The target is a plasmid stabilization system protein from Planctomycetia. Its site combines helical surface with neighboring strands and loops, mixing hydrophobic and acidic side chains.

Target sequence: MPRSPRFHPLFTVDVLQSADWYESKAVGLGVGFTHEVETGIEALLSDPERRSNFHYGFRYWPIQRFPHLILYDVTPSEVLLFGVMHPSQEPSQWIARLG

The binder is a nanobody, starting from: QWQLVESGGGLVQAGGSLRLSCTASGFTYPIYVMAWYRQTAGNEREWVAFIYRSGFAYYAKSVKGRFTISRDNAKNTVYLQMNSLKPEDTAVYYCATPNKDPDTGRYREYWGQGTPVTVSS

In silico complex, binder last:
């Protein structure tokens, strides 16, 4: 049975914060970022246990073209999508989302 | 001044339908994502669905196949068509969107006031 997603409220805040930064660097780059996040979510939902590497209690999924990681975990029935993080960011705010 | 105004809530019998709407205005930046959450007394808000400006949408397990989210980008309005309603769908439904806070320059989630939905058995 495919697992259903469950998004933390700050997931989309993460996406738009990064997309806004990329858009400020080049027109259309922020849109490209959001498309790659969407592609990553689709790939992740199709095979969520492919990534077994836990870091700070998360699984993570690399986004194509960008250094960002989708942070998630799985239960028997759901994929819990916590956020989108750049690897250089201090992880405490994402760790707080484990609840 | 920004606003998120929900409407369309009410009392409906199990098996019935409701259509919620939420209109956004006064935000500094374009609205790329709009979402619905719901909350029962004594519980945290639960994500229901969200939709990108592109029309790409995601649904919580509990509503998938029964609820449909859609948007009218010209009106900055999001809709939630709720079919086959169950008593467990009873909640206050909140519209939400991430946007840039003009005072800090950082993105945060903005919330509407909520619209109550009661599904009777």
């Amino acid at each position: 049975m495919p697992r259903s997603p469950r998004f933390h409220p700050l997931f989309t805040v993460d996406v738009l914060q990064s997309a806004d930064w990329y858009e400020s660097k080049a027109v259309g780059l922020g849109v490209g970022f959001t498309h790659e996040v969407e592609t990553g979510i689709e790939a992740l939902l199709s095979d969520p246990e492919r990534r077994s590497n836990f870091h700070y209690g998360f699984r993570y999924w690399p986004i194509q073209r960008f250094p960002h990681l989708i942070l998630y975990d799985v239960t028997p029935s759901e994929v819990l999508l916590f956020g989108v993080m750049h690897p250089s960011q201090e992880p405490s705010q994402w760790i707080a989302r484990l609840g | 001044q920004w606003q998120l105004v929900e409407s369309g809530g009410g009392l409906v019998q199990a098996g019935g339908s409701l259509r919620l709407s939420c209109t956004a205005s006064g935000f500094t930046y374009p609205i790329y994502v709009m979402a619905w959450y719901r909350q029962t007394a004594g519980n945290e808000r639960e994500w229901v669905a969200f939709i990108y400006r592109s029309g790409f949408a995601y649904y919580a397990k509990s509503v998938k196949g029964r609820f449909t989210i859609s948007r009218d980008n010209a009106k900055n309005t999001v809709y939630l068509q709720m079919n086959s309603l169950k008593p467990e769908d009873t909640a206050v439904y909140y519209c939400a969107t991430p946007n840039k806070d003009p005072d800090t320059g950082r993105y945060r989630e903005y919330w509407g006031q909520g619209t109550p939905v009661t599904v009777s058995s």

Every structure and outcome here is computed rather than measured, with each swap's effect inferred from how a predicted interface is rated. Numbering is sequential along each chain, not by an antibody scheme. Swaps are always in the binder, in its framework or its CDR loops, and each design is built on and compared with the incumbent, the best so far.

## Design 1: P98S and Y107L

In CDR3, Pro98 rests on target Thr12, Val13 and Leu16. Binder Tyr107 covers target Leu16, Gln17 and Asp20, with a backbone hydrogen bond to Gln17. If you tried P98S and Y107L, what would you anticipate for binding?

Result: A large predicted decline, with no reliable placement on the target. Losing the two rings may weaken packing against the helix, though either swap could be responsible.

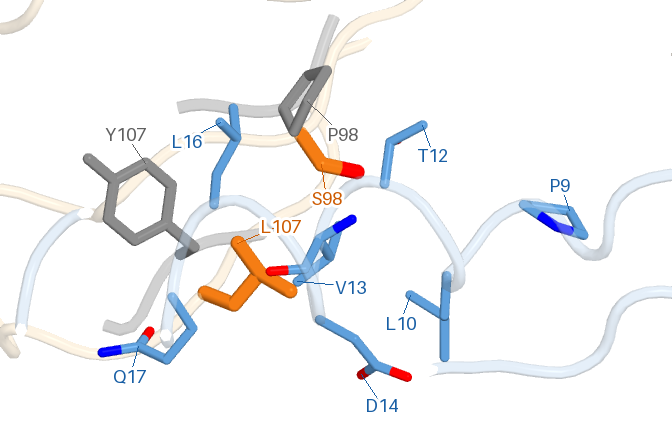
P98S and Y107L, overlaid on the earlier pose near target Thr12, Val13, Leu16 and Gln17, with old side chains gray, new ones orange and target residues blue. Throughout, dashed lines are the polar contacts of just the one model drawn; some don't hold up in repeat predictions, and the text doesn't count them.

## Design 2: R106K and E109D

Also in CDR3, Arg106 grazes target Gln17, and Glu109 lightly meets target Pro9, Thr12 and Val13. Is R106K with E109D harmful or helpful?

Result: Very harmful, the prediction suggests, and no dependable complex emerges. Both swaps preserve charge, and such faint contacts do not explain the loss.

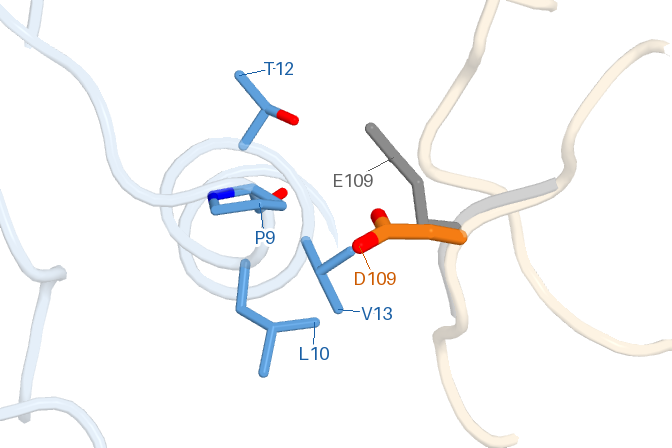
E109D, overlaid on the earlier pose near target Pro9, Thr12 and Val13.

## Design 3: S54K

Ser54 in CDR2 just reaches target Glu38. Does the S54K variant enhance binding?

Result: No, it sharply reduces predicted binding and leaves the binder's position uncertain. Lysine could complement the acid in principle, but this spot may lack room for a long side chain.

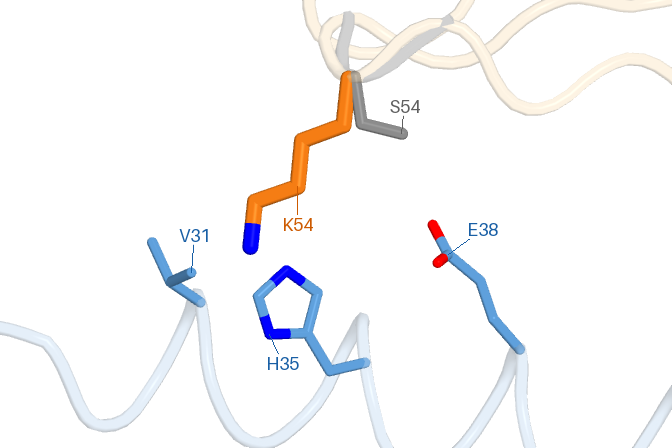
S54K, overlaid on the earlier pose near target Val31, His35 and Glu38.

## Design 4: P98I

Binder Pro98 sits against target Thr12, Val13 and Leu16. What would you expect from P98I alone?

Result: A steep predicted decline, without a trustworthy bound arrangement. Hydrophobicity seems insufficient here; proline's ring restricts the backbone and may help shape CDR3 to the helix.

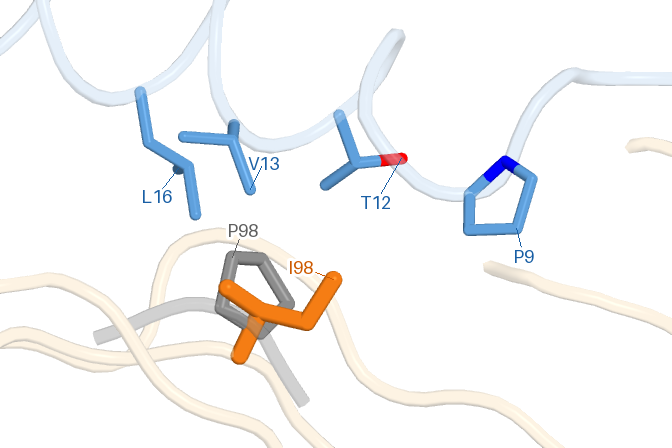
P98I beside target Pro9, Thr12, Val13 and Leu16.

## Design 5: F56L

Phe56 in CDR2 lies against target Glu38 and Glu42. Is F56L harmful or helpful?

Result: Helpful, according to the prediction, and this becomes the incumbent. Leu56 keeps the Glu38 contact, binder Ser54 gains a hydrogen bond to that same acid, and binder Tyr58 reaches target Pro5. Removing a bulky ring from beside the acids may let CDR2 settle better.

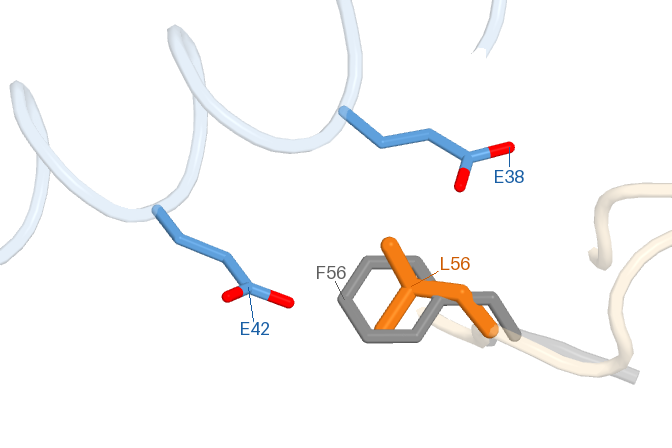
F56L beside target Glu38 and Glu42.

## Design 6: F50Y and Y58L

In CDR2, Phe50 contacts target Phe7 and Thr12, while Tyr58 spans target Pro5, Phe7, Ile41, Glu42 and Leu45. Does F50Y with Y58L enhance binding?

Result: No, it reduces predicted binding. Tyr50 retains only target Thr12, and Leu58 only target Phe7. Thinner coverage of this largely hydrophobic patch is the likely cause, although the swaps' effects cannot be separated.

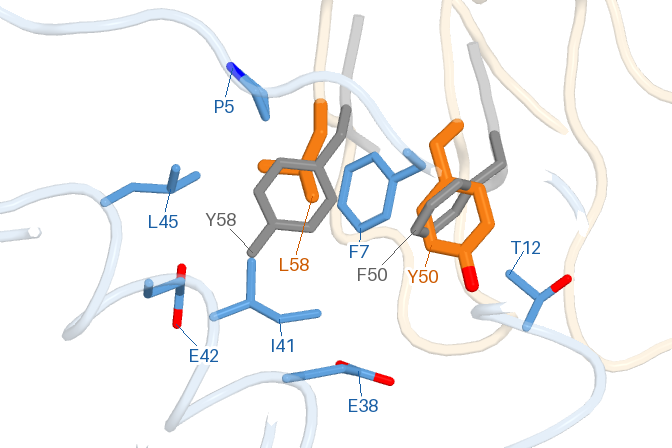
F50Y and Y58L beside target Phe7, Thr12, Ile41 and Leu45.

## Design 7: V33L and P98D

Val33 in CDR1 touches target Thr12, and binder Pro98 meets target Thr12, Val13 and Leu16. If you tried V33L and P98D, what would you anticipate?

Result: A large decline in predicted binding, with no credible docking. Aspartate would put a charge against a mostly nonpolar surface, and leucine may crowd target Thr12.

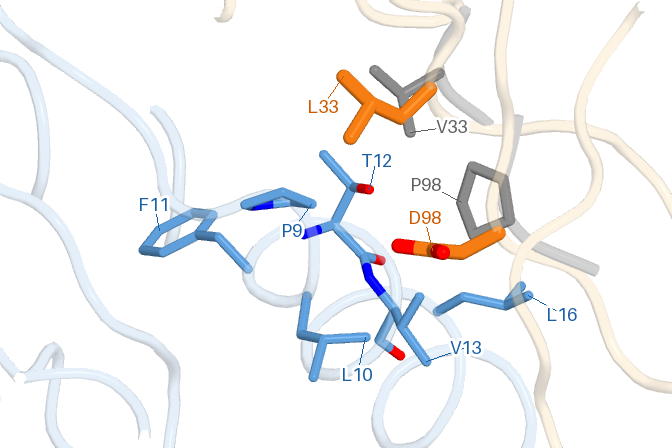
V33L and P98D, overlaid on the earlier pose near target Thr12, Val13 and Leu16.

## Design 8: Y52H

Tyr52 in CDR2 leans on target Glu38. Is Y52H harmful or helpful?

Result: Severely harmful, as modelled, and the complex is too uncertain to read contacts from. Histidine's smaller, more polar ring may fill this space poorly.

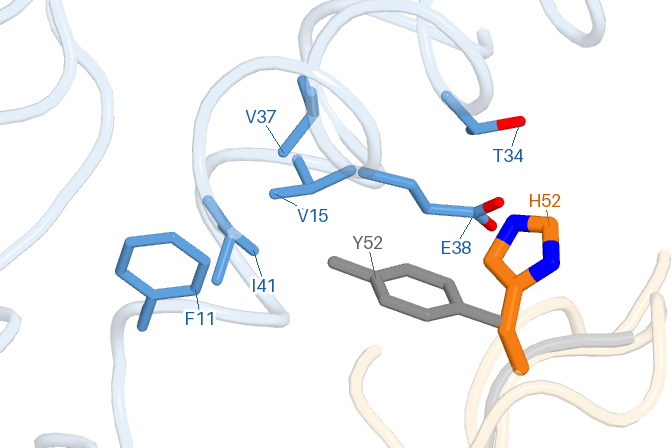
Y52H, overlaid on the earlier pose near target Val37, Glu38 and Ile41.

## Design 9: Y32V and Y107P

Tyr32 in CDR1 touches target Leu16. Binder Tyr107 covers target Leu16, Gln17 and Asp20, hydrogen-bonding to Asp20 in the incumbent. Does Y32V with Y107P enhance binding?

Result: No, it greatly reduces expected binding, and no placement is convincing. Both swaps strip aromatic cover from target Leu16, and proline might also distort CDR3.

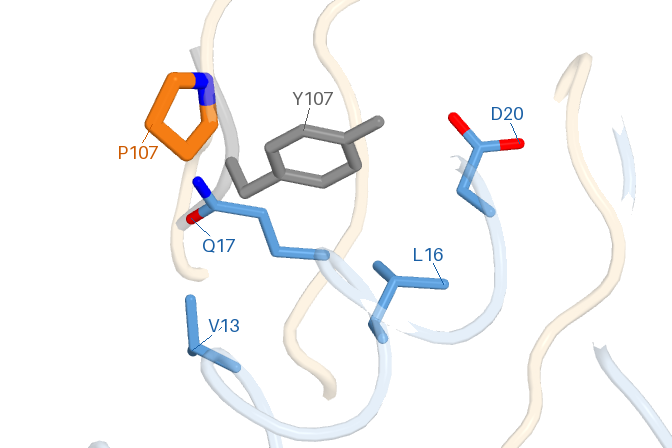
Y107P, overlaid on the earlier pose near target Leu16, Gln17 and Asp20.

## Design 10: L56N and Y107K

Binder Leu56 contacts target Glu38, while binder Tyr107 lies along target Leu16, Gln17 and Asp20. What outcome would you expect from L56N with Y107K?

Result: A large predicted decline, with the binding geometry unresolved. Any attraction between lysine and target Asp20 may fail to replace the ring's packing, though the asparagine could also contribute.

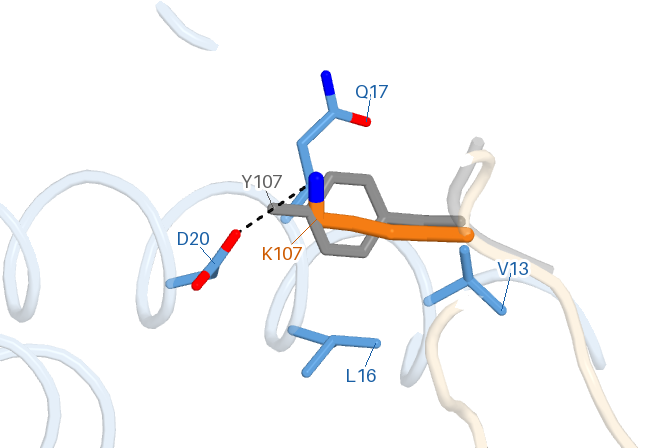
Y107K beside target Val13, Leu16, Gln17 and Asp20.

## Design 11: Y58W and N99W

Binder Tyr58 bridges the target's strand at Pro5 and Phe7 and its helix at Ile41, Glu42 and Leu45. Asn99 in CDR3 brushes target Leu16. Is Y58W with N99W harmful or helpful?

Result: Very harmful in the prediction, which offers no reliable complex. Tryptophan may be too bulky at one or both positions.

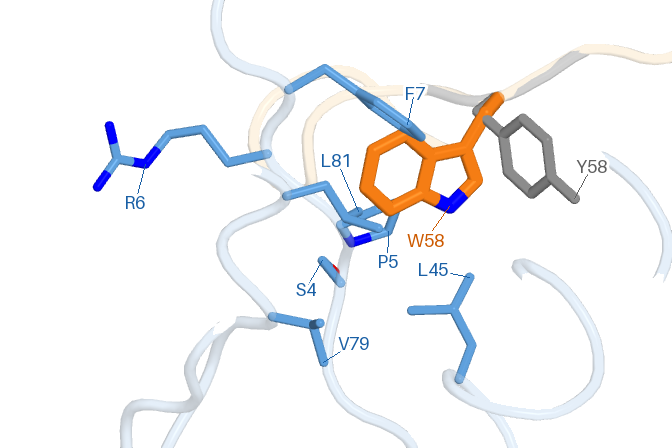
Y58W, overlaid on the earlier pose near target Pro5, Phe7 and Leu45.

## Design 12: L56I and Y58R

Binder Leu56 meets target Glu38, and binder Tyr58 covers the patch around target Phe7, Ile41 and Leu45. Does L56I with Y58R enhance binding?

Result: No, predicted binding falls steeply, and the binder finds no clear seat. Charged arginine probably suits this hydrophobic patch poorly, despite nearby target Glu42, but isoleucine's branching may matter too.

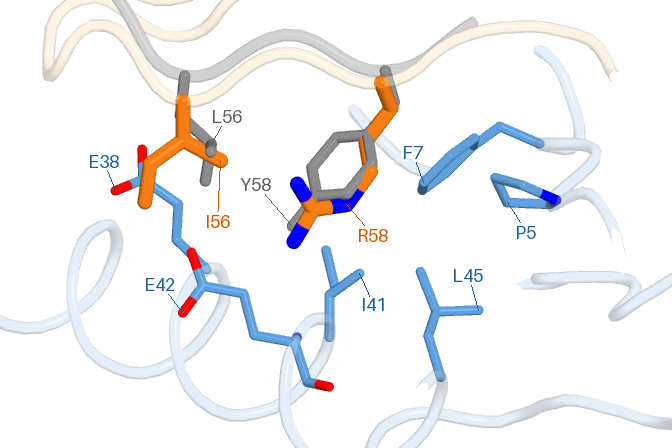
L56I and Y58R beside target Phe7, Glu38, Ile41, Glu42 and Leu45.

## Design 13: N99Y and E109L

In CDR3, Asn99 skims target Leu16, and Glu109 makes only marginal contact with target Pro9, Thr12 and Val13. If you tried N99Y and E109L, what would you anticipate?

Result: A large predicted improvement, and both swaps enter the incumbent. Leu109 nestles against target Pro9 and Val13, while Tyr99 still only skims Leu16. Replacing a charge with a hydrophobic side chain beside nonpolar residues is a plausible explanation, but neither swap is tested alone.

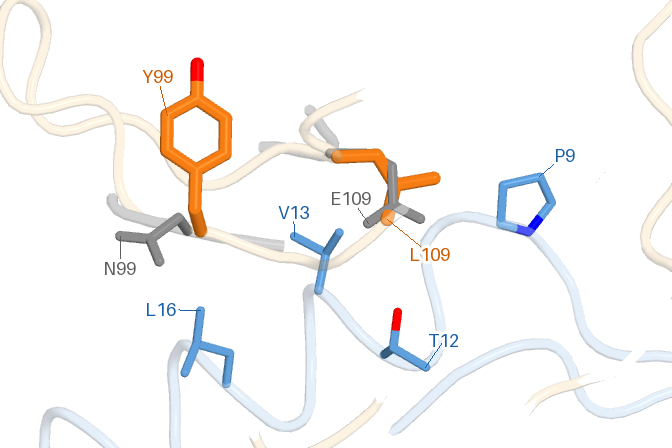
N99Y and E109L beside target Pro9, Thr12, Val13 and Leu16.

## Design 14: P98Y

Binder Pro98 still rests on target Thr12, Val13 and Leu16. Is P98Y harmful or helpful?

Result: Harmful, apparently, to predicted binding. Tyr98 keeps those contacts and hydrogen-bonds to the backbone of target Pro9. Other gains include a salt bridge from binder Lys100 to target Asp20, but binder Tyr37, Phe50 and Tyr58 lose their packing against target Pro9, Thr12 and Glu42, respectively. The new polar bonds may not repay disturbing the fit that proline supports.

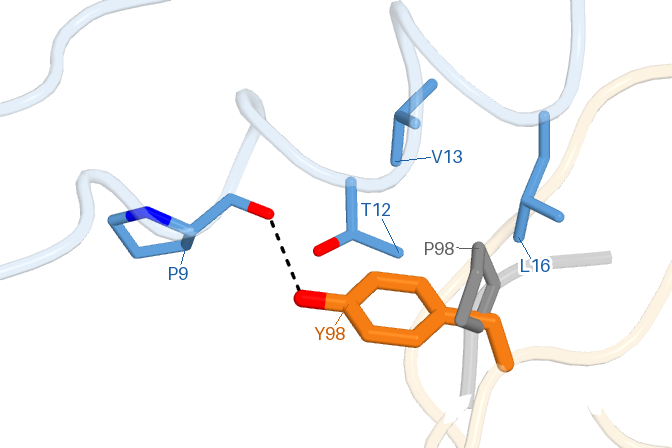
P98Y beside target Pro9, Thr12, Val13 and Leu16.

## Design 15: L56K

In the incumbent, Leu56 touches both target Glu38 and Glu42. Does the L56K variant enhance binding?

Result: No, predicted binding is essentially unaltered, so leucine stays. Lys56 lies against target Glu42 without forming a salt bridge and loses the Glu38 contact. Merely placing a positive charge near acids seems insufficient.

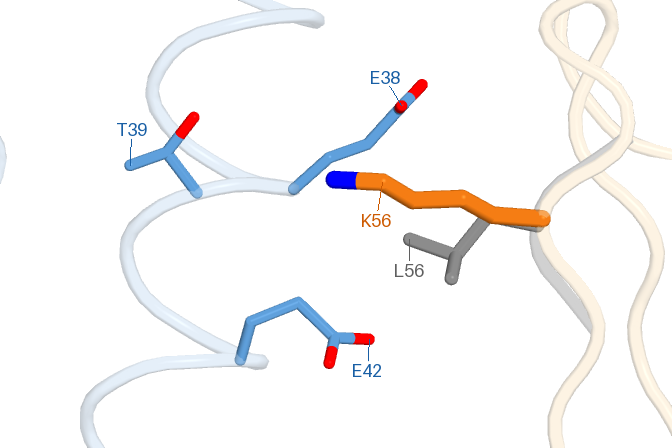
L56K beside target Glu38, Thr39 and Glu42.

## Design 16: Y52F and L56R

In CDR2, Tyr52 contacts target Glu38, and Leu56 contacts target Glu38 and Glu42. What would you expect from Y52F with L56R?

Result: A predicted improvement, making this the incumbent. Phe52 meets target Ile41 as well as Glu38, and Arg56 forms a salt bridge with target Glu42. Binder Tyr32 adds target Ala19, Gly30 and Val31, while framework Tyr37 and Lys61 let go of target Pro9 and Ser77, respectively. A less polar ring and a paired charge may both help, though their shares are unknown.

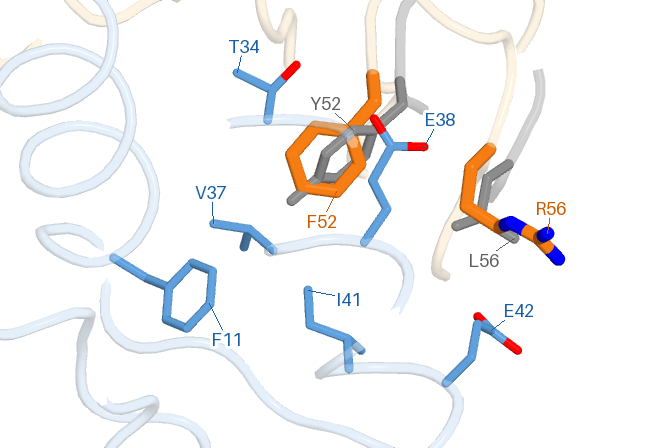
Y52F and L56R beside target Glu38, Ile41 and Glu42.

## Design 17: Y32E and Y58F

Binder Tyr32 now covers target Leu16, Ala19, Gly30, Val31 and Thr34. Binder Tyr58 meets target Phe7, Ile41, Glu42 and Leu45, hydrogen-bonding to Glu42. Is Y32E with Y58F harmful or helpful?

Result: Neither, by the prediction, so the incumbent stays. Glu32 keeps target Leu16 and Thr34 but sits near the like charge of target Glu38. Phe58 loses the hydrogen bond and the Phe7 contact. Gains elsewhere may compensate: binder Phe52 reaches target Thr34, and binder Arg56 hydrogen-bonds to target Thr39.

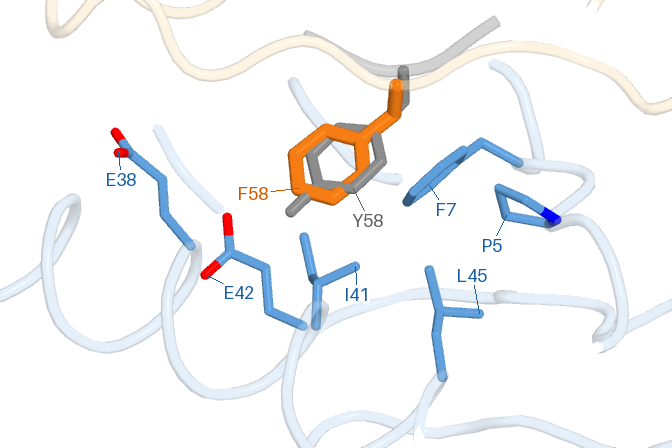
Y58F beside target Phe7, Ile41, Glu42 and Leu45.

## What does this target want?

Design 16 is the best overall, with predicted binding far better than the start's. It differs from the start by Y52F, F56R, N99Y and E109L.

Final sequence: QWQLVESGGGLVQAGGSLRLSCTASGFTYPIYVMAWYRQTAGNEREWVAFIFRSGRAYYAKSVKGRFTISRDNAKNTVYLQMNSLKPEDTAVYYCATPYKDPDTGRYRLYWGQGTPVTVSS

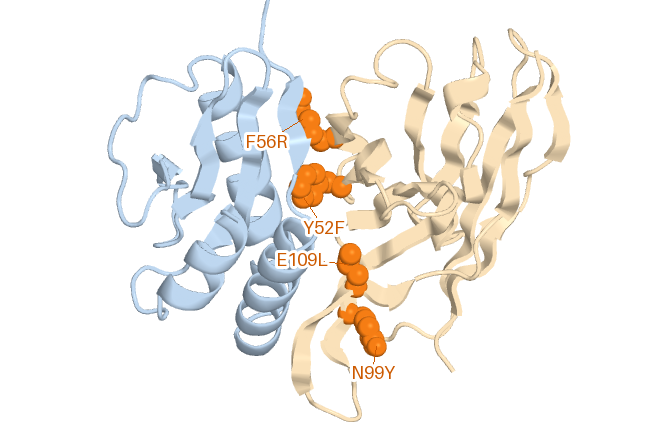
The whole final complex, with the target pale blue, the binder pale orange and side chains that differ from the start as orange spheres.

Along the target helix bearing Thr12, Val13 and Leu16, the predictions favor keeping binder Pro98 and Tyr107, the latter also hydrogen-bonding to target Asp20. They favor hydrophobic Leu109 against target Pro9 and Val13, tested only together with Tyr99. Binder Tyr32 makes broad contact but appears replaceable, at least alongside Y58F.

Around target Phe7, Ile41 and Leu45, the modelled interface rests on the binder's aromatic Trp47, Phe50, Phe52 and Tyr58, with tyrosine or phenylalanine apparently acceptable at 52 and 58. Beside target Glu38 and Glu42, the favored binder combination is small, hydrogen-bonding Ser54 and salt-bridging Arg56, accompanied by Phe52.

The predictions argue most directly against lysine at binder position 54, histidine at 52 and replacing Pro98. Paired swaps also caution against removing Tyr107, putting leucine, arginine or tryptophan at 58, and assuming that charge-preserving changes such as R106K with E109D are harmless.